# Editing a nanobody against a Psychrobacillus SLAP domain-containing protein

The starting design is a 122-residue nanobody that sits against a SLAP domain-containing protein from an unclassified Psychrobacillus, mainly through CDR2 and CDR3. All structures here, and every gain or loss in binding, are computed rather than measured.

Target sequence, possibly a single domain: MQQLKFEPSWNKAVAAKDREQIERIFRRTKNHVNKDILFSPIRVAINHKKEFLATVLIHNFTSQELAFNNTRLVYTMENELVAEHVFTVPALTLPPETSMPWTFIFPTHNYVEEIPSLEGNLRIEGPKST

Starting design: QVQLQESGGGLVQAGGSLRLSCAKSGRTDDIRTTGWFRQAPGKEREFVAAIVWSTGYTNYADSVKGRFTILRDKGMNTAYLQMNSLEPEDTAVYYCAASLRLRRYSRDYDFWGQGTQVTVSS

Predicted structure:
Amino acid sequence: MQQLKFEPSWNKAVAAKDREQIERIFRRTKNHVNKDILFSPIRVAINHKKEFLATVLIHNFTSQELAFNNTRLVYTMENELVAEHVFTVPALTLPPETSMPWTFIFPTHNYVEEIPSLEGNLRIEGPKST
Amino acid sequence: QVQLQESGGGLVQAGGSLRLSCAKSGRTDDIRTTGWFRQAPGKEREFVAAIVWSTGYTNYADSVKGRFTILRDKGMNTAYLQMNSLEPEDTAVYYCAASLRLRRYSRDYDFWGQGTQVTVSS
């Protein structure tokens, strides 16, 4: 049965309104038939450093632990690339059948200027062939 | 710091094919996007195609979708534009460009080549 968990530092910082939104998104998305990794969008922003912030609910629907070591993430809109970055996040480990919210930060050069909306999709991208 | 050299232009009959090459040299490690643009006489330079160097994601102008393919060879530091089903309206000087930033359709690129002429006769 899929579980919703918060990383400890996230749990201290999240506002009650944001927690309610995340819990609603979790209830709507927790019943997934495939045993895969999925990212449900929560919000996007550009910070004062001109970095692109993508806040998502990470779903580990697999029976294996999910970790982020040299993991390429791509953010797309209508199948067009909007952002990409290679992430190593030692603090972020999802047990089997666990969902967790997280904010991924894309450096200034690694996203397009014309980011159109929240309706993009984040996913793990494998190594590209030549 | 970055030099771009186009090659492969020429004269071709309508319906024909050409492949353009863009060799990049210099300090290329920070290039995120390579693109092709074109300019016909009396017209503004227009976007043709772009490829994100790390991922291989591509974008195309509507006028060339399905006919043109942008390709990369990371080992050779070279981009290509395969142009098929060429039309007289494709006649232009074609420019290679490189950007330090991810780009989709923007014309705001950091480095530009000298251009190569493509002429499509009827």
């Amino acid at each position: 049965m899929q579980q919703l968990k918060f990383e400890p530092s996230w749990n201290k910082a999240v506002a009650a309104k944001d927690r309610e939104q995340i819990e609603r998104i979790f209830r709507r998305t927790k019943n997934h038939v495939n045993k895969d990794i999925l990212f449900s969008p929560i919000r996007v922003a550009i910070n004062h450093k001109k970095e692109f912030l993508a806040t998502v609910l990470i779903h580990n629907f697999t029976s294996q632990e999910l970790a982020f070591n040299n993991t390429r993430l791509v953010y797309t809109m209508e199948n067009e690339l909007v952002a990409e970055h290679v992430f190593t996040v030692p603090a972020l480990t999802l047990p089997p059948e666990t969902s967790m919210p997280w904010t991924f930060i894309f450096p200034t050069h690694n996203y397009v200027e014309e980011i159109p909306s929240l309706e993009g999709n984040l996913r793990i991208e494998g190594p590209k062939s030549t | 710091q970055v030099q771009l050299q186009e090659s492969g232009g020429g004269l071709v009959q309508a319906g024909g094919s050409l492949r353009l090459s863009c060799a990049k040299s210099g300090r290329t490690d920070d290039i995120r996007t390579t693109g092709w643009f074109r300019q016909a006489p009396g017209k503004e330079r227009e976007f043709v195609a772009a490829i994100v160097w790390s991922t291989g994601y591509t974008n195309y102008a509507d006028s060339v979708k399905g006919r043109f393919t942008i390709l990369r060879d990371k080992g050779m530091n070279t981009a290509y534009l395969q142009m098929n089903s060429l039309e007289p309206e494709d006649t232009a000087v074609y420019y290679c460009a490189a950007s330090l930033r991810l780009r989709r359709y923007s014309r705001d690129y950091d480095f530009w080549g000298q251009g190569t002429q493509v002429t499509v006769s009827s």

Numbering runs sequentially along each chain and follows no antibody scheme. The binder's CDR2 rests on the target's strands around Leu81, Glu84 and Arg123. CDR3 reaches from target Glu80 to the loop spanning His109 to Glu113, and binder Arg32 in CDR1 adds a hydrogen bond to target Asn110.

## Round 1: Y57R and L102V

Applied to the starting design, Y57R with L102V is predicted to disfavor binding strongly. Binder Tyr57 lies against target Thr76 and Leu81 and hydrogen-bonds to Arg123, while binder Leu102 nestles among target Ala83, Glu84, Asn110 and Tyr111. The variant cannot be placed reliably. Charge repulsion from target Arg123 or valine's shorter reach could each be responsible.

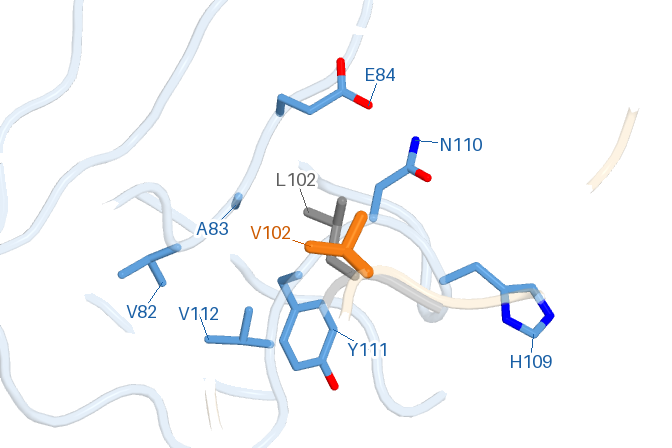
L102V laid onto the earlier pose, with the old side chain gray, the new one orange and target residues, including Ala83, Asn110 and Tyr111, blue. Dashes in these pictures mark polar contacts in a single prediction; some don't hold up in repeat predictions, and the text doesn't count them.

## Round 2: Y105S

Under Y105S, predicted binding to the target is worse. Binder Tyr105 in CDR3 both leans on target Glu80 and hydrogen-bonds to it, and with serine the model finds no dependable pose. Serine keeps a hydroxyl, but probably holds it too near the backbone to do the same job.

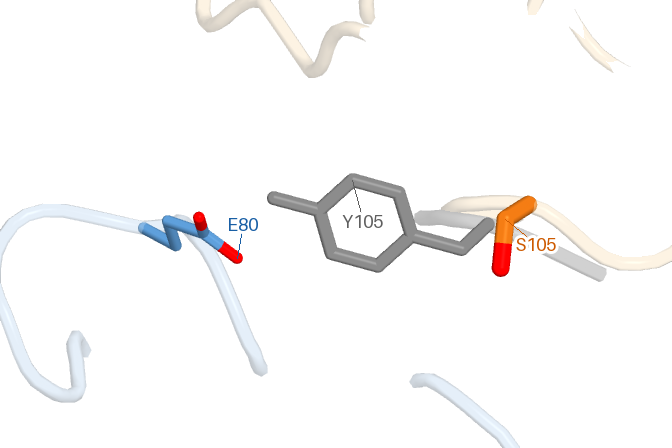
Y105S beside target Glu80.

## Round 3: V52N

For the V52N variant, the predicted strength of binding grows, and it becomes the running best. Asparagine touches target Leu81 from CDR2, as valine does. Binder Ser54 gains a hydrogen bond to target Arg72, and binder Leu102 now reaches target Leu81 and Val82, although binder Leu100 loses its backbone hydrogen bond to target His109. The benefit may come from neighbors settling differently.

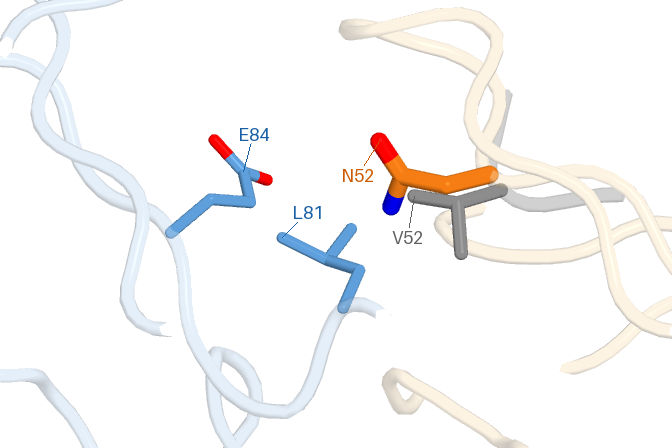
V52N with target Leu81 and Glu84.

## Round 4: T55K

The computed verdict on T55K is a much impaired binder. Binder Thr55 in CDR2 rests against target Glu84, and the lysine variant has no trustworthy placement. A positive charge beside glutamate looks attractive, but target Arg72 is also close, and a long, charged side chain may fit poorly here.

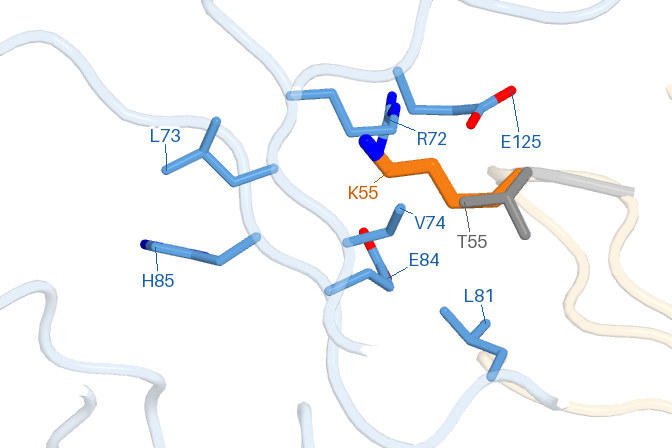
T55K overlaid on the earlier pose, near target Arg72, Leu81 and Glu84.

## Round 5: N52Q and S54H

Applied to the running best, N52Q with S54H favors binding in the model, and both edits are carried forward. Binder Gln52 stays against target Leu81. Binder His54 trades serine's hydrogen bonds to target Arg72 and Glu84 for packing against Arg72, a contact that can suit a flat ring. Binder Thr55 regains target Leu81, while binder Leu102 leaves target Val82. Neither edit can be credited alone.

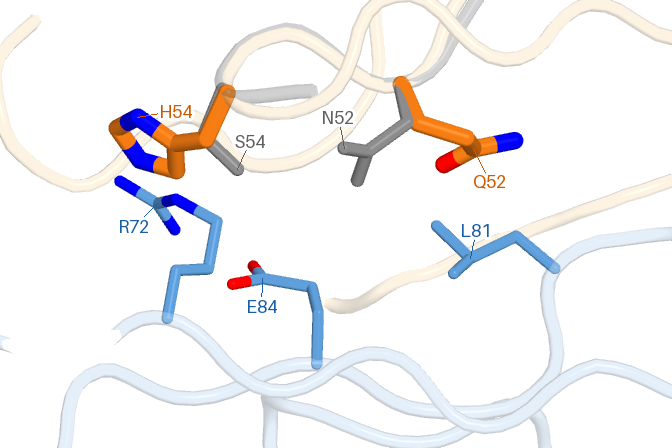
N52Q and S54H with target Arg72, Leu81 and Glu84.

## Round 6: Y57I

With Y57I, binding is expected to be far worse. Binder Tyr57 covers target Thr76 and Leu81 and hydrogen-bonds to Arg123, whereas the variant yields no convincing complex. Isoleucine is hydrophobic but has neither ring nor hydroxyl, suggesting that this site needs more than a nonpolar surface.

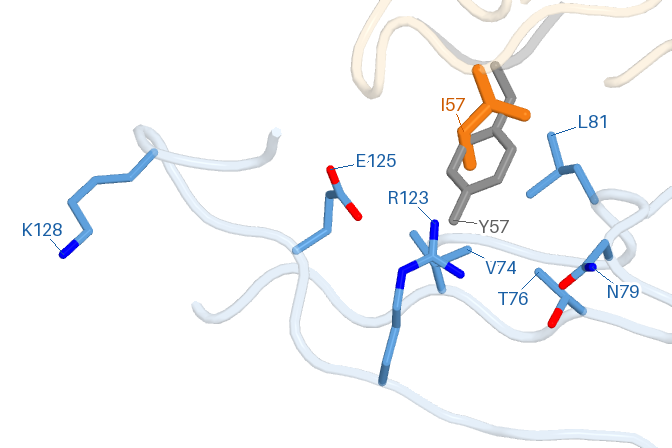
Y57I among target Thr76, Leu81, Arg123 and Glu125.

## Round 7: R103S

For R103S, the modelled strength of binding shrinks sharply. Binder Arg103 in CDR3 forms a salt bridge with target Glu113, while serine makes no lasting contact. Hydrogen bonds also disappear between binder Asn59 and target Glu80, and between binder Arg101 and the backbone of target Tyr111. The charge pair plausibly helps hold CDR3 against this acidic loop.

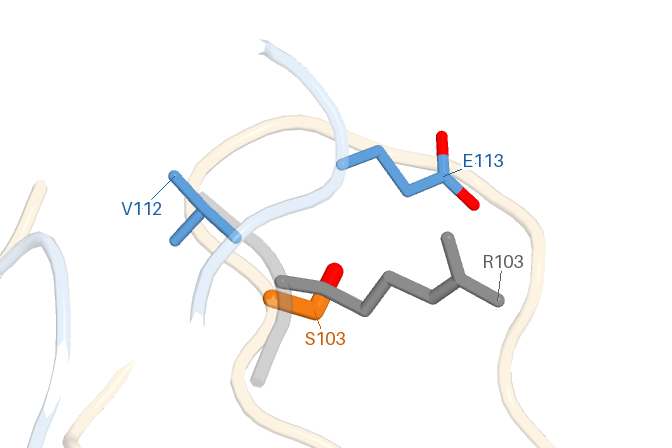
R103S beside target Val112 and Glu113.

## Round 8: T55L and R104I

The variant carrying T55L and R104I is predicted to be a severely impaired binder. In the running best, binder Thr55 touches target Leu81 and Glu84, and binder Arg104 forms salt bridges with target Glu80 and Glu114 while lying against Val112. No reliable pose emerges after the edits. Removing a positive charge between glutamates is a likely cost, though this round cannot separate the two changes.

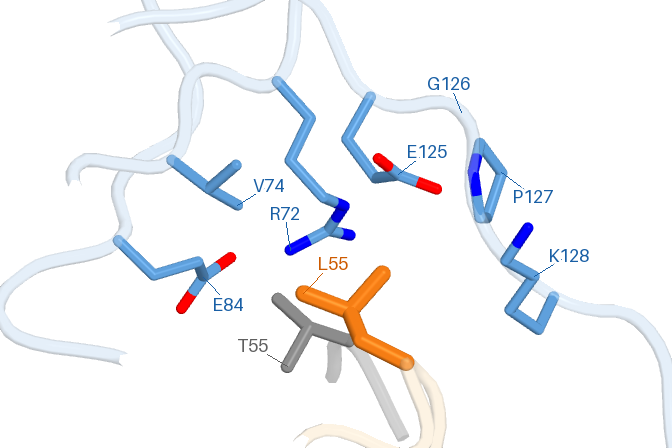
T55L near target Arg72, Glu84 and Lys128.

## Round 9: T55Q and R101S

Made on the running best, T55Q with R101S is computed to disfavor binding heavily. Binder Thr55 sits on target Leu81 and Glu84. Binder Arg101 hydrogen-bonds to the target backbone at Thr108 and Tyr111 and lies along His109 and Glu113. The variant's placement is uncertain. Serine is probably too short to span that loop, and the polar glutamine may add a penalty.

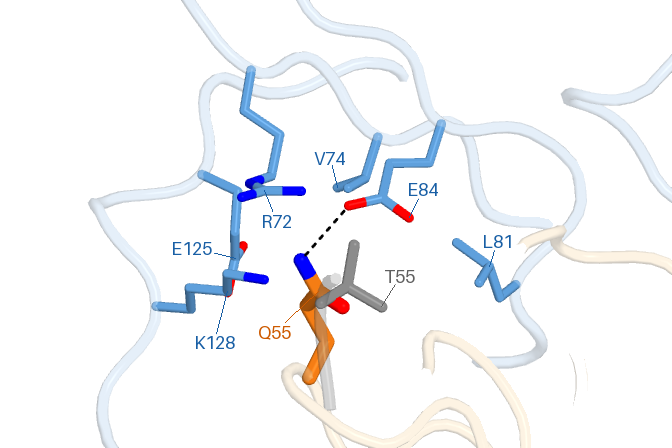
T55Q with target Arg72, Leu81 and Glu84.

## Round 10: T55L and L100R

Under T55L and L100R, predicted binding is better, and this variant becomes the running best. Binder Leu55 keeps threonine's contacts with target Leu81 and Glu84 and extends to Arg72 and Lys128, whose long carbon chains can suit leucine. Binder Leu100 only grazes target His109, and its arginine replacement has no stable partner.

Binder Arg32 gains a salt bridge to target Glu84 and a hydrogen bond to the His109 backbone, and binder Tyr57 gains one to target Glu125, though binder His54 leaves target Arg72. The credit belongs to the pair, but leucine's presence here points to R104I as the likelier problem in round 8.

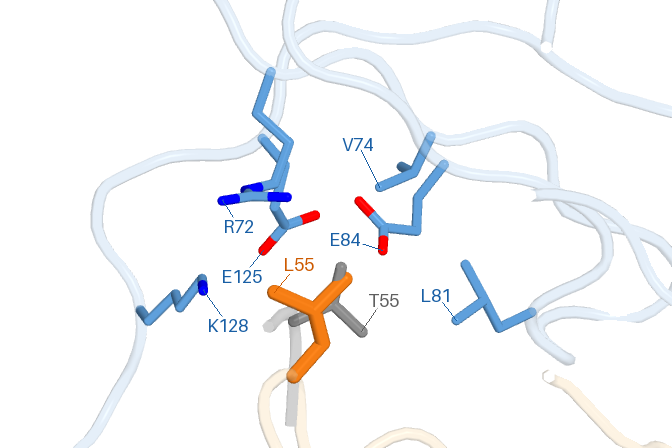
T55L among target Arg72, Leu81, Glu84 and Lys128.

## Round 11: L102D

For the L102D variant, computed binding strength falls steeply. Binder Leu102 is tucked against target Asn110 and Tyr111, and with aspartate the model cannot settle on a pose. Burying a negative charge close to target Glu84 is probably costly, on top of the lost hydrophobic packing.

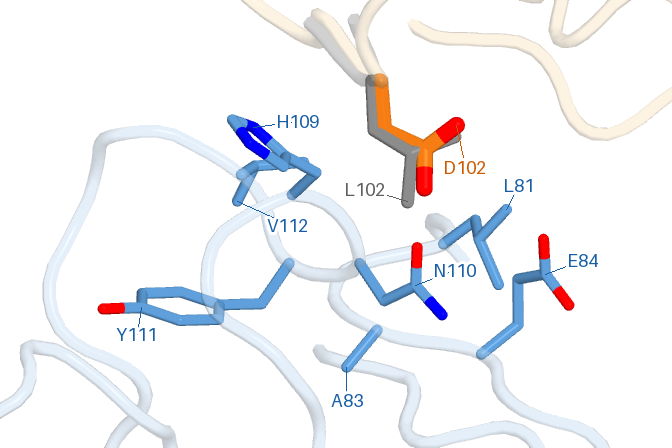
L102D laid onto the earlier pose, near target Glu84, Asn110 and Tyr111.

## Round 12: T58R and Y105R

For T58R with Y105R, the modelled verdict is an impaired binder. Binder position 58 in CDR2 stays peripheral, brushing target Glu80 before the edit and Asn79 and Glu80 after it. Binder Arg105 forms a salt bridge with target Glu80, replacing tyrosine's hydrogen bond, but loses the backbone hydrogen bond to target Glu113. Binder Arg104 also stops touching target Val82 and Glu114. The new charge pair apparently does not repay these losses.

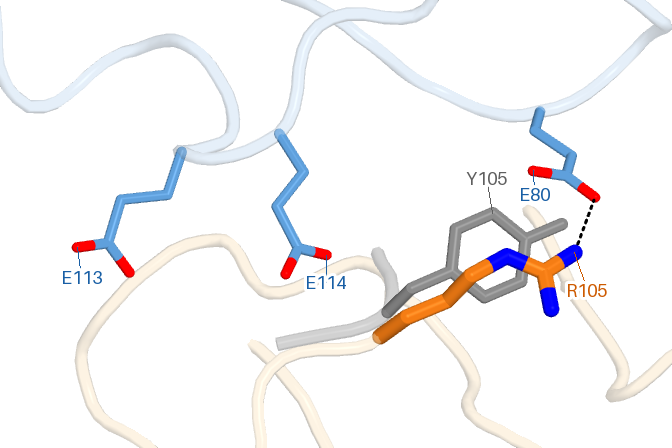
Y105R with target Glu80, Glu113 and Glu114.

## Round 13: T58D and L102M

Applied to the running best, T58D with L102M is expected to disfavor binding greatly. Binder Asp58 loses threonine's faint contact with target Glu80, perhaps through repulsion. Binder Met102 keeps leucine's partners and adds target Leu81, Ala83, Glu84 and Val112, plus a backbone hydrogen bond with His109. However, binder Arg32 loses its bonds to target Glu84 and His109. Wider packing at one position may come at a neighbor's expense, though either edit could be at fault.

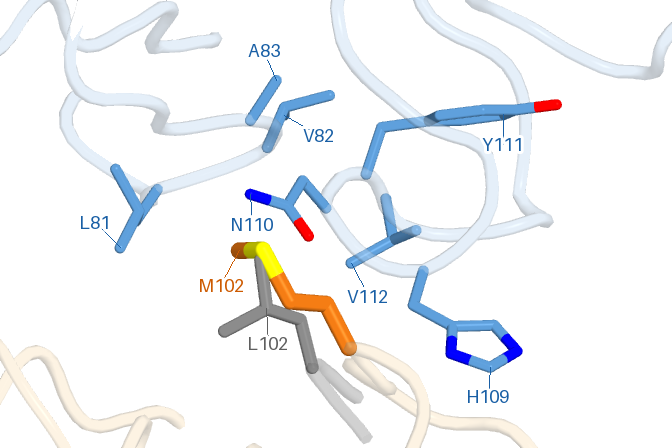
L102M among target Leu81, Ala83, His109, Asn110 and Tyr111.

## Round 14: Y57Q and L102Y

Under Y57Q and L102Y, modelled binding is far worse. Binder Tyr57 covers target Thr76 and Leu81 and hydrogen-bonds to Arg123 and Glu125, while binder Leu102 meets target Asn110 and Tyr111. The variant has no credible pose to inspect. Glutamine gives up the aromatic surface at one site, and tyrosine may be too bulky for the other.

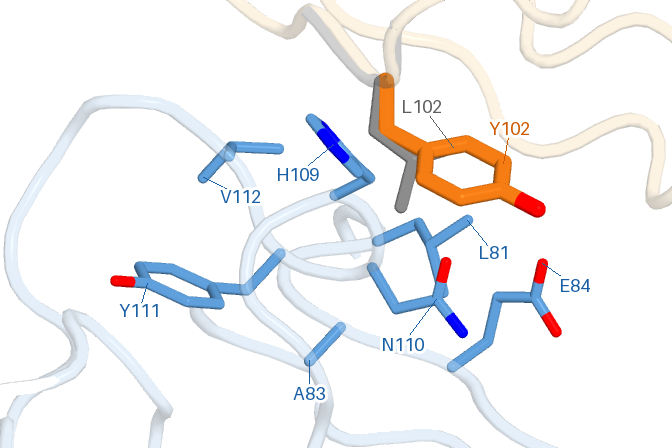
L102Y overlaid on the earlier pose, with target Ala83, Asn110 and Tyr111.

## Round 15: L55I and Y105Q

For L55I with Y105Q, the predicted strength of binding shrinks by a wide margin. Binder Ile55 retains target Arg72, Leu81 and Glu84 but no longer reaches Lys128. Binder Gln105 keeps the backbone hydrogen bond to target Glu113 and loses the bond to Glu80. Isoleucine's earlier branching and glutamine's shorter reach could both contribute.

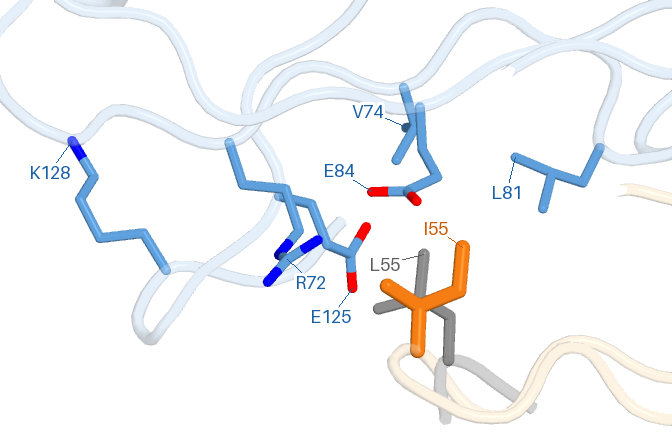
L55I near target Arg72, Leu81, Glu84 and Lys128.

## Round 16: Y105W

The prediction for Y105W is a greatly impaired binder. Binder Trp105 keeps the backbone hydrogen bond to target Glu113, but exchanges tyrosine's bond to Glu80 for bonding and packing with Glu114. Binder Arg104 also loses its packing against target Glu80, and binder Arg32 its hydrogen bond to target His109. An aromatic ring alone seems insufficient, and tyrosine's particular fit to target Glu80 probably matters.

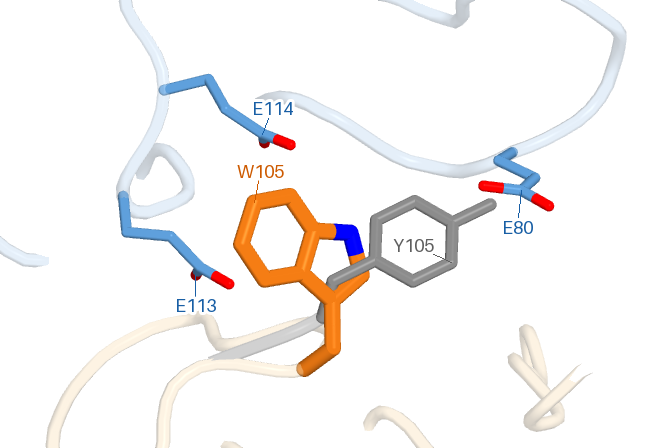
Y105W beside target Glu80, Glu113 and Glu114.

## The best design and what the target wants

The best design comes from round 10. It differs from the start by V52Q, S54H, T55L and L100R, has a confidently modelled interface, and is predicted to bind far better.

Final design: QVQLQESGGGLVQAGGSLRLSCAKSGRTDDIRTTGWFRQAPGKEREFVAAIQWHLGYTNYADSVKGRFTILRDKGMNTAYLQMNSLEPEDTAVYYCAASRRLRRYSRDYDFWGQGTQVTVSS

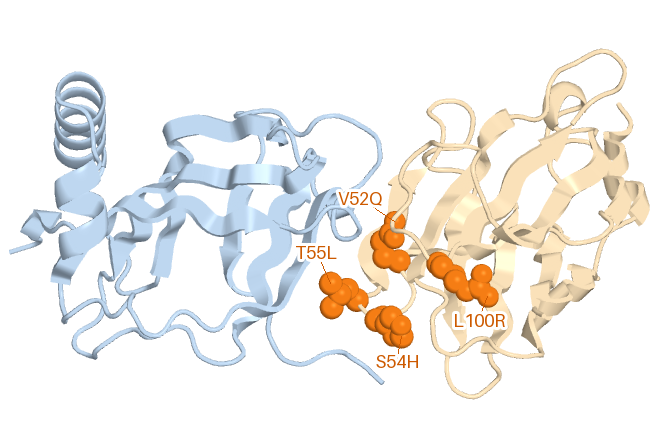
The final complex, with the target pale blue, the binder pale orange and side chains that differ from the start as orange spheres.

On the target's strands, the predictions favor a CDR2 that packs around Leu81. Binder Tyr57 supplies both a ring and hydrogen bonds to target Arg123 and Glu125. Binder Gln52, His54 and Leu55 complete this face, although each arrives in a paired edit. Lysine at binder position 55 and isoleucine at 57 are best avoided.

In CDR3, the predictions favor leucine at binder position 102, against target Asn110 and Tyr111, and tyrosine at 105, bonded to target Glu80. Every variant replacing either fares worse, with L102D, Y105S and Y105W giving the most direct evidence.

The target's acidic surface appears to want well-placed arginines, with binder Arg32 meeting target Glu84 and binder Arg104 meeting target Glu78 and Glu80. The predictions also support keeping binder Arg103 and, less directly, Arg101. They give no support to adding positive charge at the cost of either interface tyrosine.